A binder for the GAD-related domain-containing protein of Propionibacteriaceae faces a chemically mixed site. The largely helical surface sets aromatic and aliphatic side chains among numerous carboxylates, so covering its nonpolar groups risks stripping water from the charged ones beside them.

Target sequence: MTGPAENEEIVEPFLEFLIDKQGPVLRGPDASPAKIEAWRGKMPELILTWWQEVGFAGFAEGLIWLTDPDEWTDIAADFIPICQVLSPALEPVAHNGPYYPWLRTAFGEMFCWSPVHGAAIRIDPITRLISGRDYARDVADGQPDNGLEAIIVSDRSRFDTIDEHEKPLFRRLLKWLGPVASDTMYALTPAAVVGGPVIEQNFSIEPAEAHVAVLASL

Starting nanobody (VHH): DVQLQESGGGSVQAGGSLTLSCTASGLISSSISYGWYRQAPGKERELIATILPGGLPLYKDSVQGRFIITRDNTGDNTKSTVTLQMNRLKPEDTAVYYCNTYDRSTRTQTWGQGTRVTVSS

Co-folded model of the target and the binder:
Amino acid sequence: MTGPAENEEIVEPFLEFLIDKQGPVLRGPDASPAKIEAWRGKMPELILTWWQEVGFAGFAEGLIWLTDPDEWTDIAADFIPICQVLSPALEPVAHNGPYYPWLRTAFGEMFCWSPVHGAAIRIDPITRLISGRDYARDVADGQPDNGLEAIIVSDRSRFDTIDEHEKPLFRRLLKWLGPVASDTMYALTPAAVVGGPVIEQNFSIEPAEAHVAVLASL
Amino acid sequence: DVQLQESGGGSVQAGGSLTLSCTASGLISSSISYGWYRQAPGKERELIATILPGGLPLYKDSVQGRFIITRDNTGDNTKSTVTLQMNRLKPEDTAVYYCNTYDRSTRTQTWGQGTRVTVSS
């Protein structure tokens, strides 16, 4: 007879593919049952399942991290009004929040989910650009998770940052500075928005939330 | 309740192809993903392909490029067919193949009874 016993916790099948594509889970803070219940109805059940199974974990050698929206929502909200939205069709979408970050990169990029627009926007704090795709139709059709899986299993190059010569930075910074943790990032100083060159030697490991918040204030 | 029925297993020589089918019947939620698992003799059952509620197919590296999962949901929320096209089969693909559903909204799953695939060298 196949199938699990009725009392065993069921592992969400997508997590097996996530680990296969993005490597082993890196430990971050746990998501308490109270945290999960506080966000039920405000985040998709898929995200809550990931929190329950792996917490606010990292993947891809620290290139990406699941984020606590209690810590990141205000930061994202501060960026949206100061960013350039890459396409005109996305402009009204990006300004029709709320948006809750659920994933960030080692460089502070935030991927956000909306109860109206789904996994619609990506905020790049280095360039102050917003990109994405409107998932409102999918949400209305009862598929609020569309976009989430495709994003997190994307090729790692989609999460990397390139230097001023269009060469990827992550593996060089990982080798030079070591891995980031759940609360740190590779931070560019001086910031690109004030003319800082995007070059390897201008990066250091800094507290993630504090650094991205400073970028929003410049 | 969802019920699953697999078909399409059998014996084939290495390099050959087989198509497995899984018919799901009952009330089929829009939150359901479908998966194909396999269990070779003496090994643990492994998930090898899945098709997510939004239609995204995912594959383990061992079958990527050789296996294709598809789902037909055309307008009928009481019946759905999921297929696994298996090409360029190898002896190491020999296993019992199980169809599975996972409902994200209830965190429940349903299993088929399995269909045997034998690939001879």

Residues are numbered sequentially along each chain, without an antibody numbering scheme. All structures and binding effects described here were computed, and would need to be confirmed by experiment.

In the starting model, the binder's framework Leu47 and CDR2 residues Thr50, Leu52 and Leu58 gathered around target Pro13, Phe14 and Phe17. From CDR3, Tyr102 lay against target Ile10, Glu12 and Pro13, while Arg104 and Arg107 formed salt bridges. Each mutant was made from and compared with the baseline, the best design up to that point.

## Mutant 1: L56P and L58Y

Together, the CDR2 substitutions L56P and L58Y appeared to leave predicted affinity far lower. Leu56 had rested on target Glu149 and Ala150, and Leu58 on target Phe14 and Phe17, but the mutant could not be placed reliably. Proline may have distorted the loop, or tyrosine crowded the phenylalanines. The starting design remained the baseline.

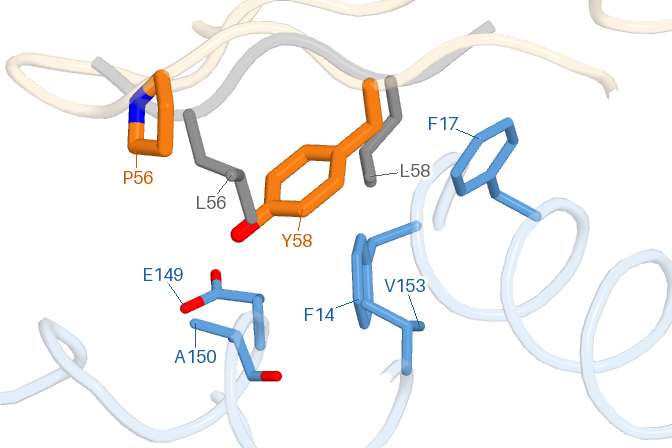
L56P and L58Y, with old side chains in gray, new ones in orange, and target Phe14, Phe17, Glu149, Ala150 and Val153 in blue. Throughout, dashed lines are the polar contacts of just the one model drawn; the text goes by what most predictions agree on, which may be fewer bonds.

## Mutant 2: R107D

For this binder, R107D in CDR3 hindered predicted binding and was discarded. Arg107 had formed a salt bridge with target Glu53, whereas aspartate found no lasting partner. Reversing the charge presumably exchanged attraction for repulsion near an acidic surface.

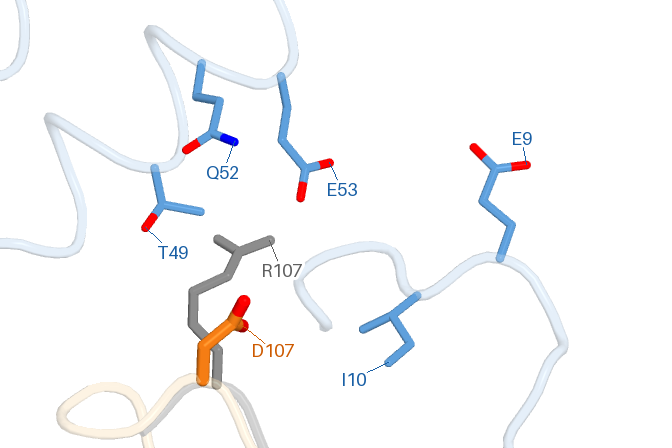
R107D beside target Glu9, Ile10, Thr49, Gln52 and Glu53.

## Mutant 3: L58I and R104Y

The computed effect of L58I with R104Y was strongly favorable, and the pair entered the baseline. Ile58 still met target Phe14 and Phe17 and also reached Ile152. In CDR3, Arg104 had formed salt bridges with target Glu12, Asp145 and Glu149 while touching Leu46; Tyr104 instead hydrogen-bonded to Glu12 and lay against Glu12, Leu46 and Thr49.

Elsewhere, binder Tyr37 and the Gly54 backbone gained hydrogen bonds to target Glu16 and Gln143, respectively, and binder Asp61 no longer sat near the like charge of target Asp20. Closer packing and hydrogen bonding may have outweighed the lost ion pairs, although neither substitution could be credited alone.

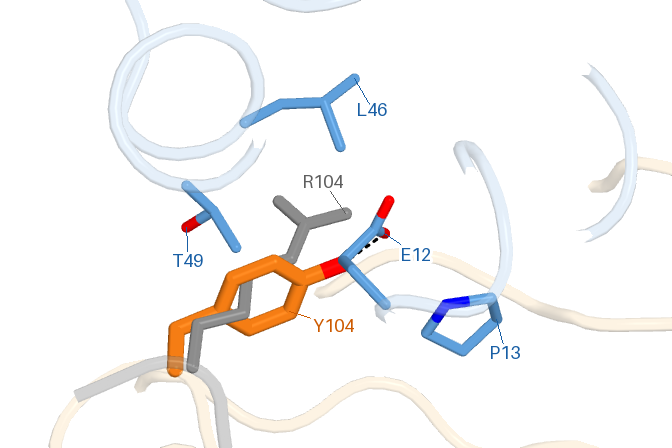
R104Y among target Glu12, Pro13, Leu46 and Thr49, with the old binder laid onto the new pose.

## Mutant 4: P57I

According to the model, P57I in CDR2 probably enhanced recognition of the target, and it was carried forward. Neither side chain touched the target consistently, but neighboring Leu56 gained contact with target Phe14. The benefit may therefore have been indirect, with removal of proline's backbone constraint letting the loop settle.

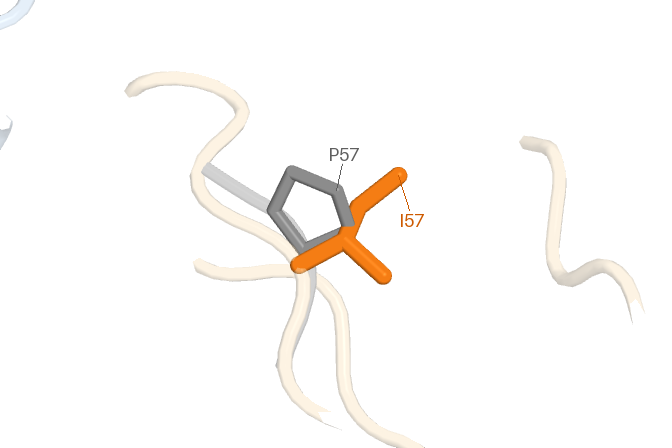
P57I, with no target residue close enough to be drawn.

## Mutant 5: Y102K and R107Y

The prediction for Y102K with R107Y, both in CDR3, was strongly unfavorable, and neither was kept. In the baseline, Tyr102 covered target Val11, Glu12 and Pro13 and hydrogen-bonded to Glu53, while Arg107 leaned on target Gln52. No dependable complex emerged for the mutant. Lysine may have been a poor replacement for a broad ring, but its effect could not be separated from that of losing the arginine.

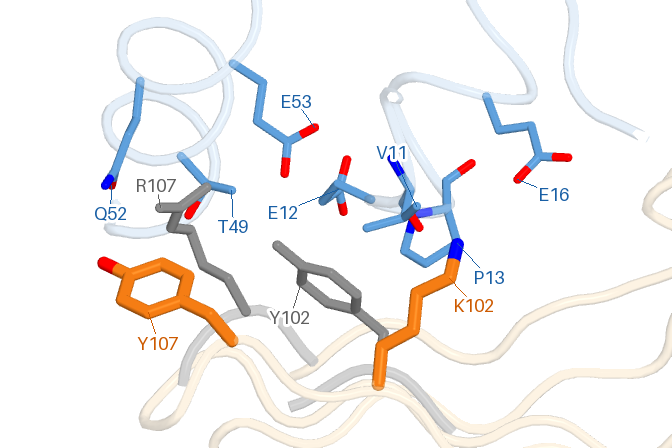
Y102K and R107Y laid onto the earlier design's pose, near target Val11, Glu12, Pro13, Gln52 and Glu53.

## Mutant 6: L56R and I58M

It seemed that L56R with I58M left modelled affinity much lower, so the baseline stood. Leu56 had touched target Phe14 and Glu149; arginine formed a salt bridge with Glu149 but gave up Phe14. Met58 retained the target phenylalanines and exchanged Ile152 for Val153. The binder also shifted, bringing its Arg107 near the like charge of target Arg40 and separating its Thr50 and Tyr104 from target Pro13 and Thr49, respectively. The new ion pair apparently did not repay this disturbance.

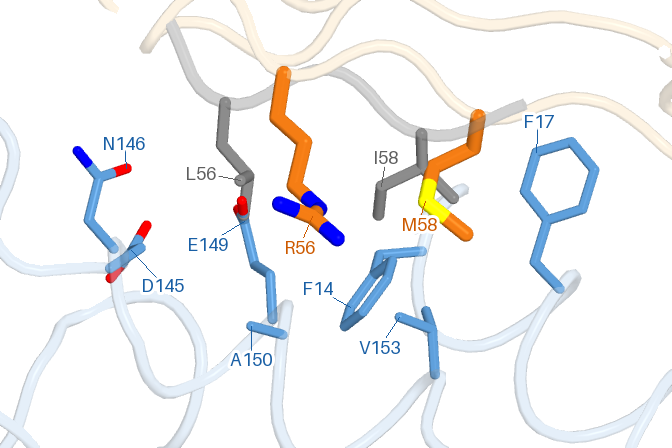
L56R and I58M with target Phe14, Phe17, Asp145, Glu149 and Val153.

## Mutant 7: I58L and Q109R

In this nanobody, I58L with Q109R was predicted to hinder binding, and both were dropped. Leu58 touched target Phe14, Phe17 and Ile152, as isoleucine had. In CDR3, Gln109 had rested against target Val11, whereas arginine hydrogen-bonded to that residue's backbone and formed a salt bridge with target Glu16. These contacts did not readily explain the decline.

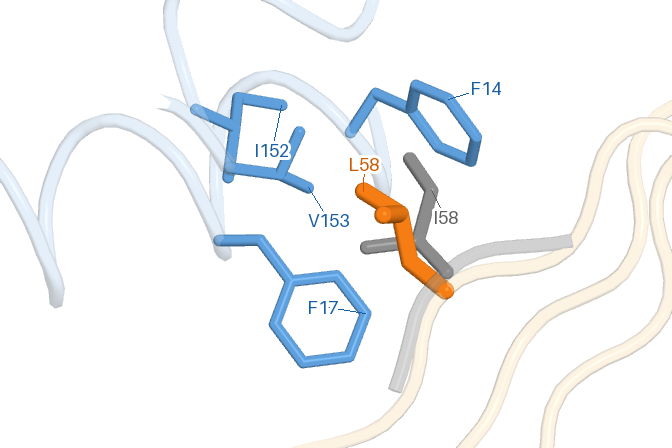
I58L beside target Phe14, Phe17, Ile152 and Val153.

## Mutant 8: L52M and Q109R

Pairing L52M with Q109R was unfavorable for computed binding, and the baseline was unchanged. In CDR2, Leu52 had contacted target Leu46, but methionine met Phe14 instead. Arg109 again engaged target Val11 and Glu16, while binder Tyr104 lost its packing against target Leu46 and Thr49. That loosening may have contributed, though it could not be assigned to either substitution.

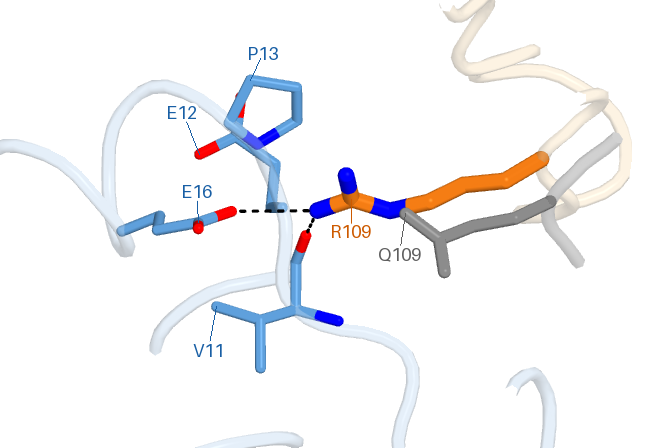
Q109R beside target Val11, Glu12, Pro13 and Glu16.

## Mutant 9: I32M

By the model's estimate, I32M in CDR1 probably left recognition of the target about as it was, and it was not adopted. Neither isoleucine nor methionine made persistent contact, consistent with a conservative exchange outside the interface.

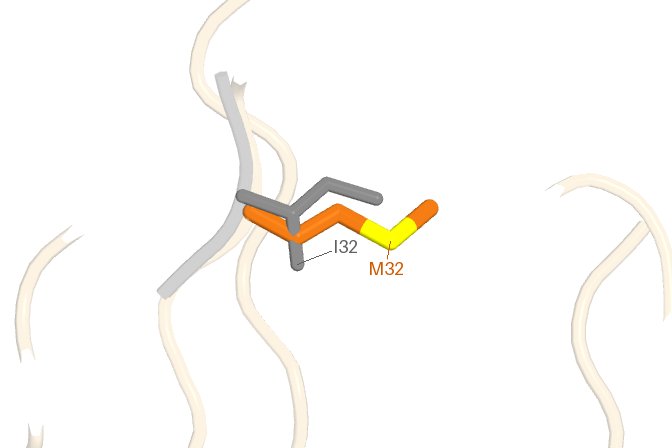
I32M, with no target residue near enough to appear.

## Mutant 10: S33H and L56N

For S33H with L56N, the predicted effect on binding was highly unfavorable, and the pair was rejected. Ser33 in CDR1 had only grazed target Pro13, while Leu56 lay against target Phe14 and Glu149. The mutant's position on the target was too uncertain to interpret. Histidine might have lacked room, or asparagine might have removed useful nonpolar surface.

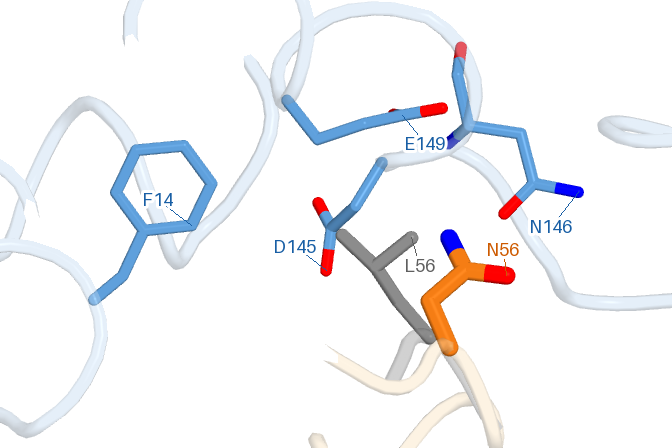
L56N laid onto the earlier design's pose, with target Phe14, Asp145, Asn146 and Glu149.

## Mutant 11: Y104L

Y104L alone appeared to leave expected affinity far lower, so tyrosine stayed. Leucine still touched target Glu12, Leu46 and Thr49 and added a backbone hydrogen bond with Thr49, but the hydrogen bond to Glu12 disappeared. Nonpolar contact by itself thus seemed insufficient. Tyrosine probably suited this spot by combining a flat packing surface with a hydroxyl able to donate to a carboxylate.

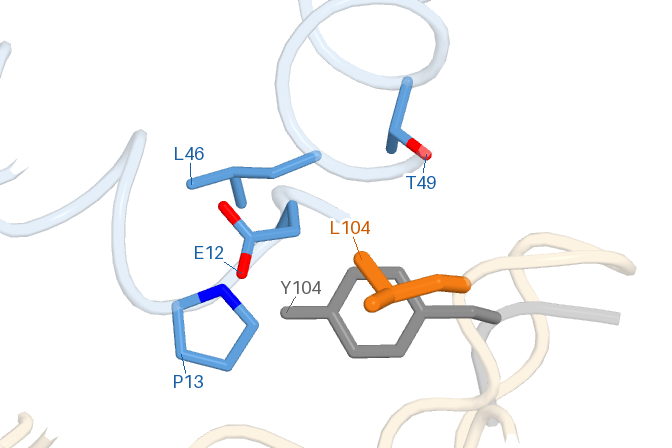
Y104L among target Glu12, Pro13, Leu46 and Thr49.

## Mutant 12: T50I and I58H

For this binder, the CDR2 pair T50I and I58H greatly hindered modelled binding and was set aside. Ile50 met target Pro13 and Phe17, as threonine had. His58 remained on target Phe14 and Phe17 but touched Val153 in place of Ile152. A polar imidazole may have been costly in these nonpolar surroundings, as may extra bulk or loss of the hydroxyl at binder position 50.

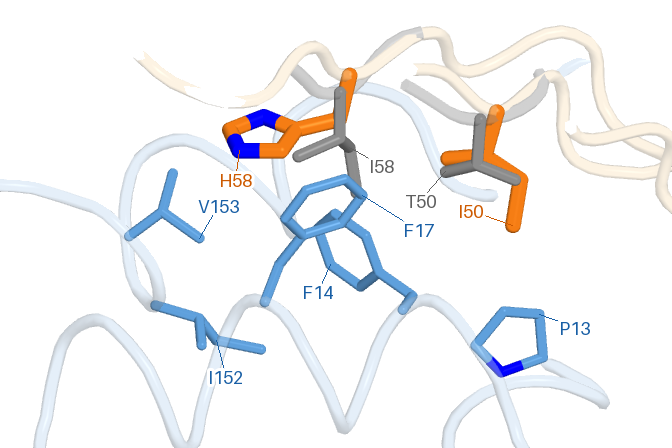
T50I and I58H with target Pro13, Phe14, Phe17, Ile152 and Val153.

## Mutant 13: T50V and I58F

The combination of T50V and I58F was computed to be strongly unfavorable, and it was not retained. Val50 preserved contact with target Pro13 and Phe17, while Phe58 added target Val153 to isoleucine's partners. The contacts alone did not explain the loss. The ring may have been too large; alternatively, since valine nearly matches threonine in shape, the missing hydroxyl may have mattered.

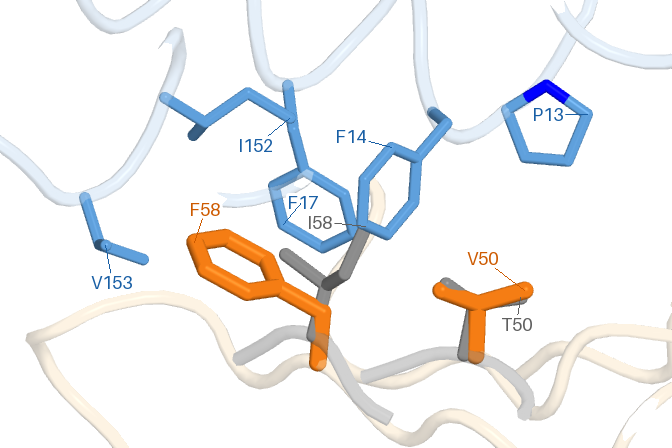
T50V and I58F with target Pro13, Phe14, Phe17, Ile152 and Val153.

## Mutant 14: Q109R

Per the model, Q109R by itself probably impaired recognition of the target, and glutamine was kept. Packing against target Val11 again gave way to a hydrogen bond with its backbone and a salt bridge with target Glu16. Desolvating and ordering arginine may have cost more than these interactions returned. Q109R could thus have accounted for the declines in mutants 7 and 8, leaving the effects of I58L and L52M unresolved.

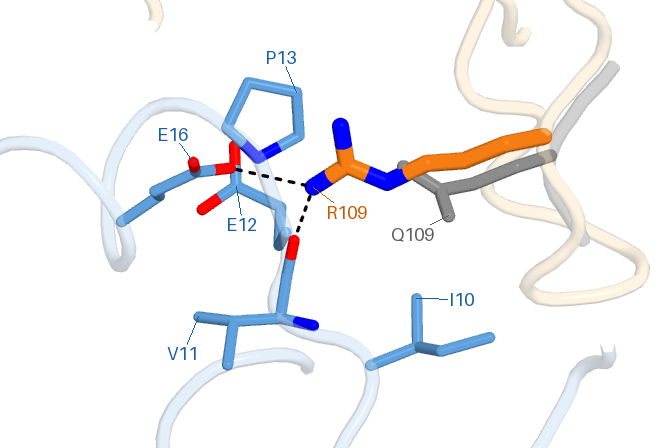
Q109R with target Ile10, Val11, Glu12, Pro13 and Glu16.

## Mutant 15: S33A and L52F

The predicted effect of S33A with L52F was favorable, and both joined the baseline. Ala33, like serine, only brushed target Pro13. Phe52 kept leucine's contact with target Leu46 and extended to Pro13 and Phe14, while binder Ile58 gained contact with target Glu149. The ring plausibly bridged neighboring nonpolar groups, although a contribution from alanine could not be excluded.

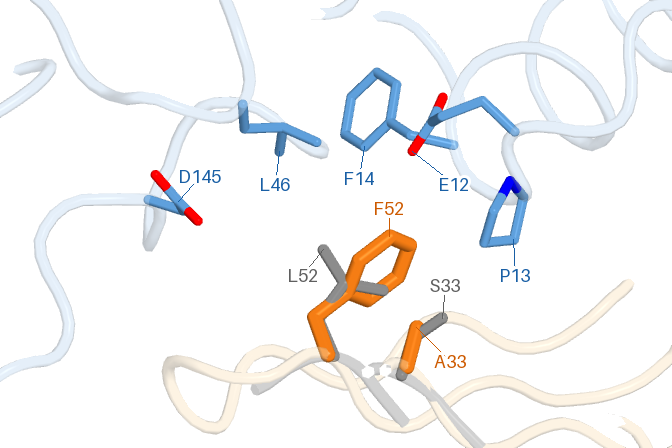
S33A and L52F with target Glu12, Pro13, Phe14, Leu46 and Asp145.

## Mutant 16: Y102H

It appeared that Y102H left computed affinity lower, and the baseline was retained. Histidine covered target Val11, Glu12 and Pro13 as tyrosine had, and binder Gln109 gained a hydrogen bond to the Val11 backbone. The contacts offered no clear cause, though the smaller, more polar ring may have packed less effectively.

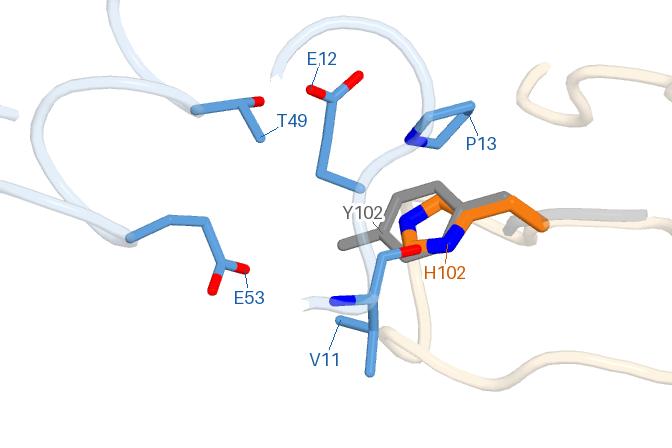
Y102H with target Val11, Glu12, Pro13, Thr49 and Glu53.

## Mutant 17: T50F and F52I

In this design, T50F with F52I was predicted to hinder binding severely, and neither was adopted. Phe50 kept target Pro13 but exchanged Phe17 for Phe14. Ile52 lost target Pro13 and Leu46, touching Phe14 and Asp145. Binder Tyr102 and Gln109 also traded target Val11 for Ile10, suggesting that relocating the ring within CDR2 disturbed the fit as far away as CDR3.

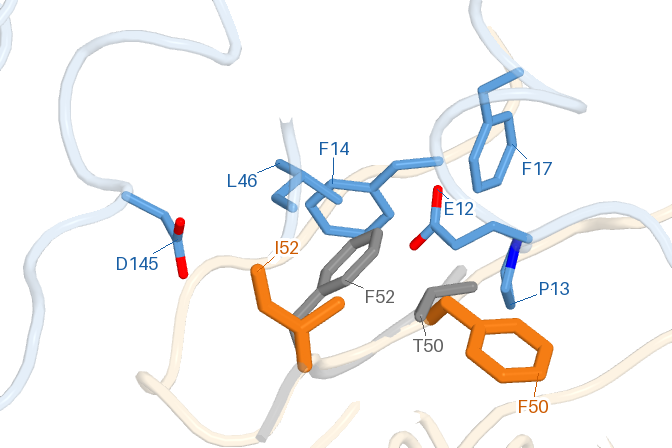
T50F and F52I with target Pro13, Phe14, Phe17, Leu46 and Asp145.

## The resulting design and its interface

Mutant 15 was the best design overall, carrying S33A, L52F, P57I, L58I and R104Y. Its predicted binding was far better than that of the starting nanobody, and its interface was modelled with confidence.

Final sequence: DVQLQESGGGSVQAGGSLTLSCTASGLISSSIAYGWYRQAPGKERELIATIFPGGLIIYKDSVQGRFIITRDNTGDNTKSTVTLQMNRLKPEDTAVYYCNTYDYSTRTQTWGQGTRVTVSS

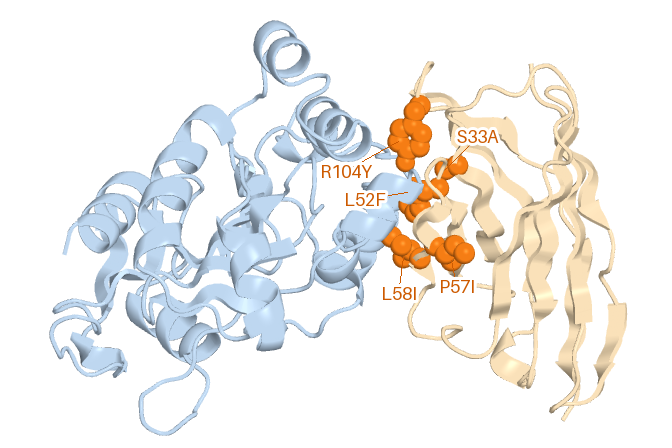
The whole final complex, with the target in pale blue, the binder in pale orange, and side chains that differ from the start as orange spheres.

The predictions favored a closely fitted, largely nonpolar surface over target Pro13, Phe14 and Phe17. On the binder, this meant framework Leu47, a small threonine at 50, an aromatic ring at 52, leucine at 56 and a branched aliphatic residue at 58, with isoleucine preferred to proline at 57. Apart from position 57, these CDR2 preferences rested on paired substitutions.

In CDR3, the predictions favored tyrosine at both 102 and 104, the former covering target Val11 through Pro13 and the latter combining contact with target Leu46 and Thr49 with a hydrogen bond to Glu12. They also favored Gln109 against target Val11 and Arg107 opposite target Glu53. Binder Tyr37, Lys60 and Asp61 made polar contacts with target Glu16, Asp20 and Lys21, respectively, although these positions, like Leu47, were never varied.

The substitutions to avoid, as modelled, were aspartate at 107, arginine at 109, histidine at 102 and especially leucine at 104. Every pair that replaced binder Thr50 or Leu56, or put a ring or methionine at 58, also fared much worse. Despite the acidity of the site, the predictions favored well-fitted packing supported by hydrogen bonds over additional positive charge.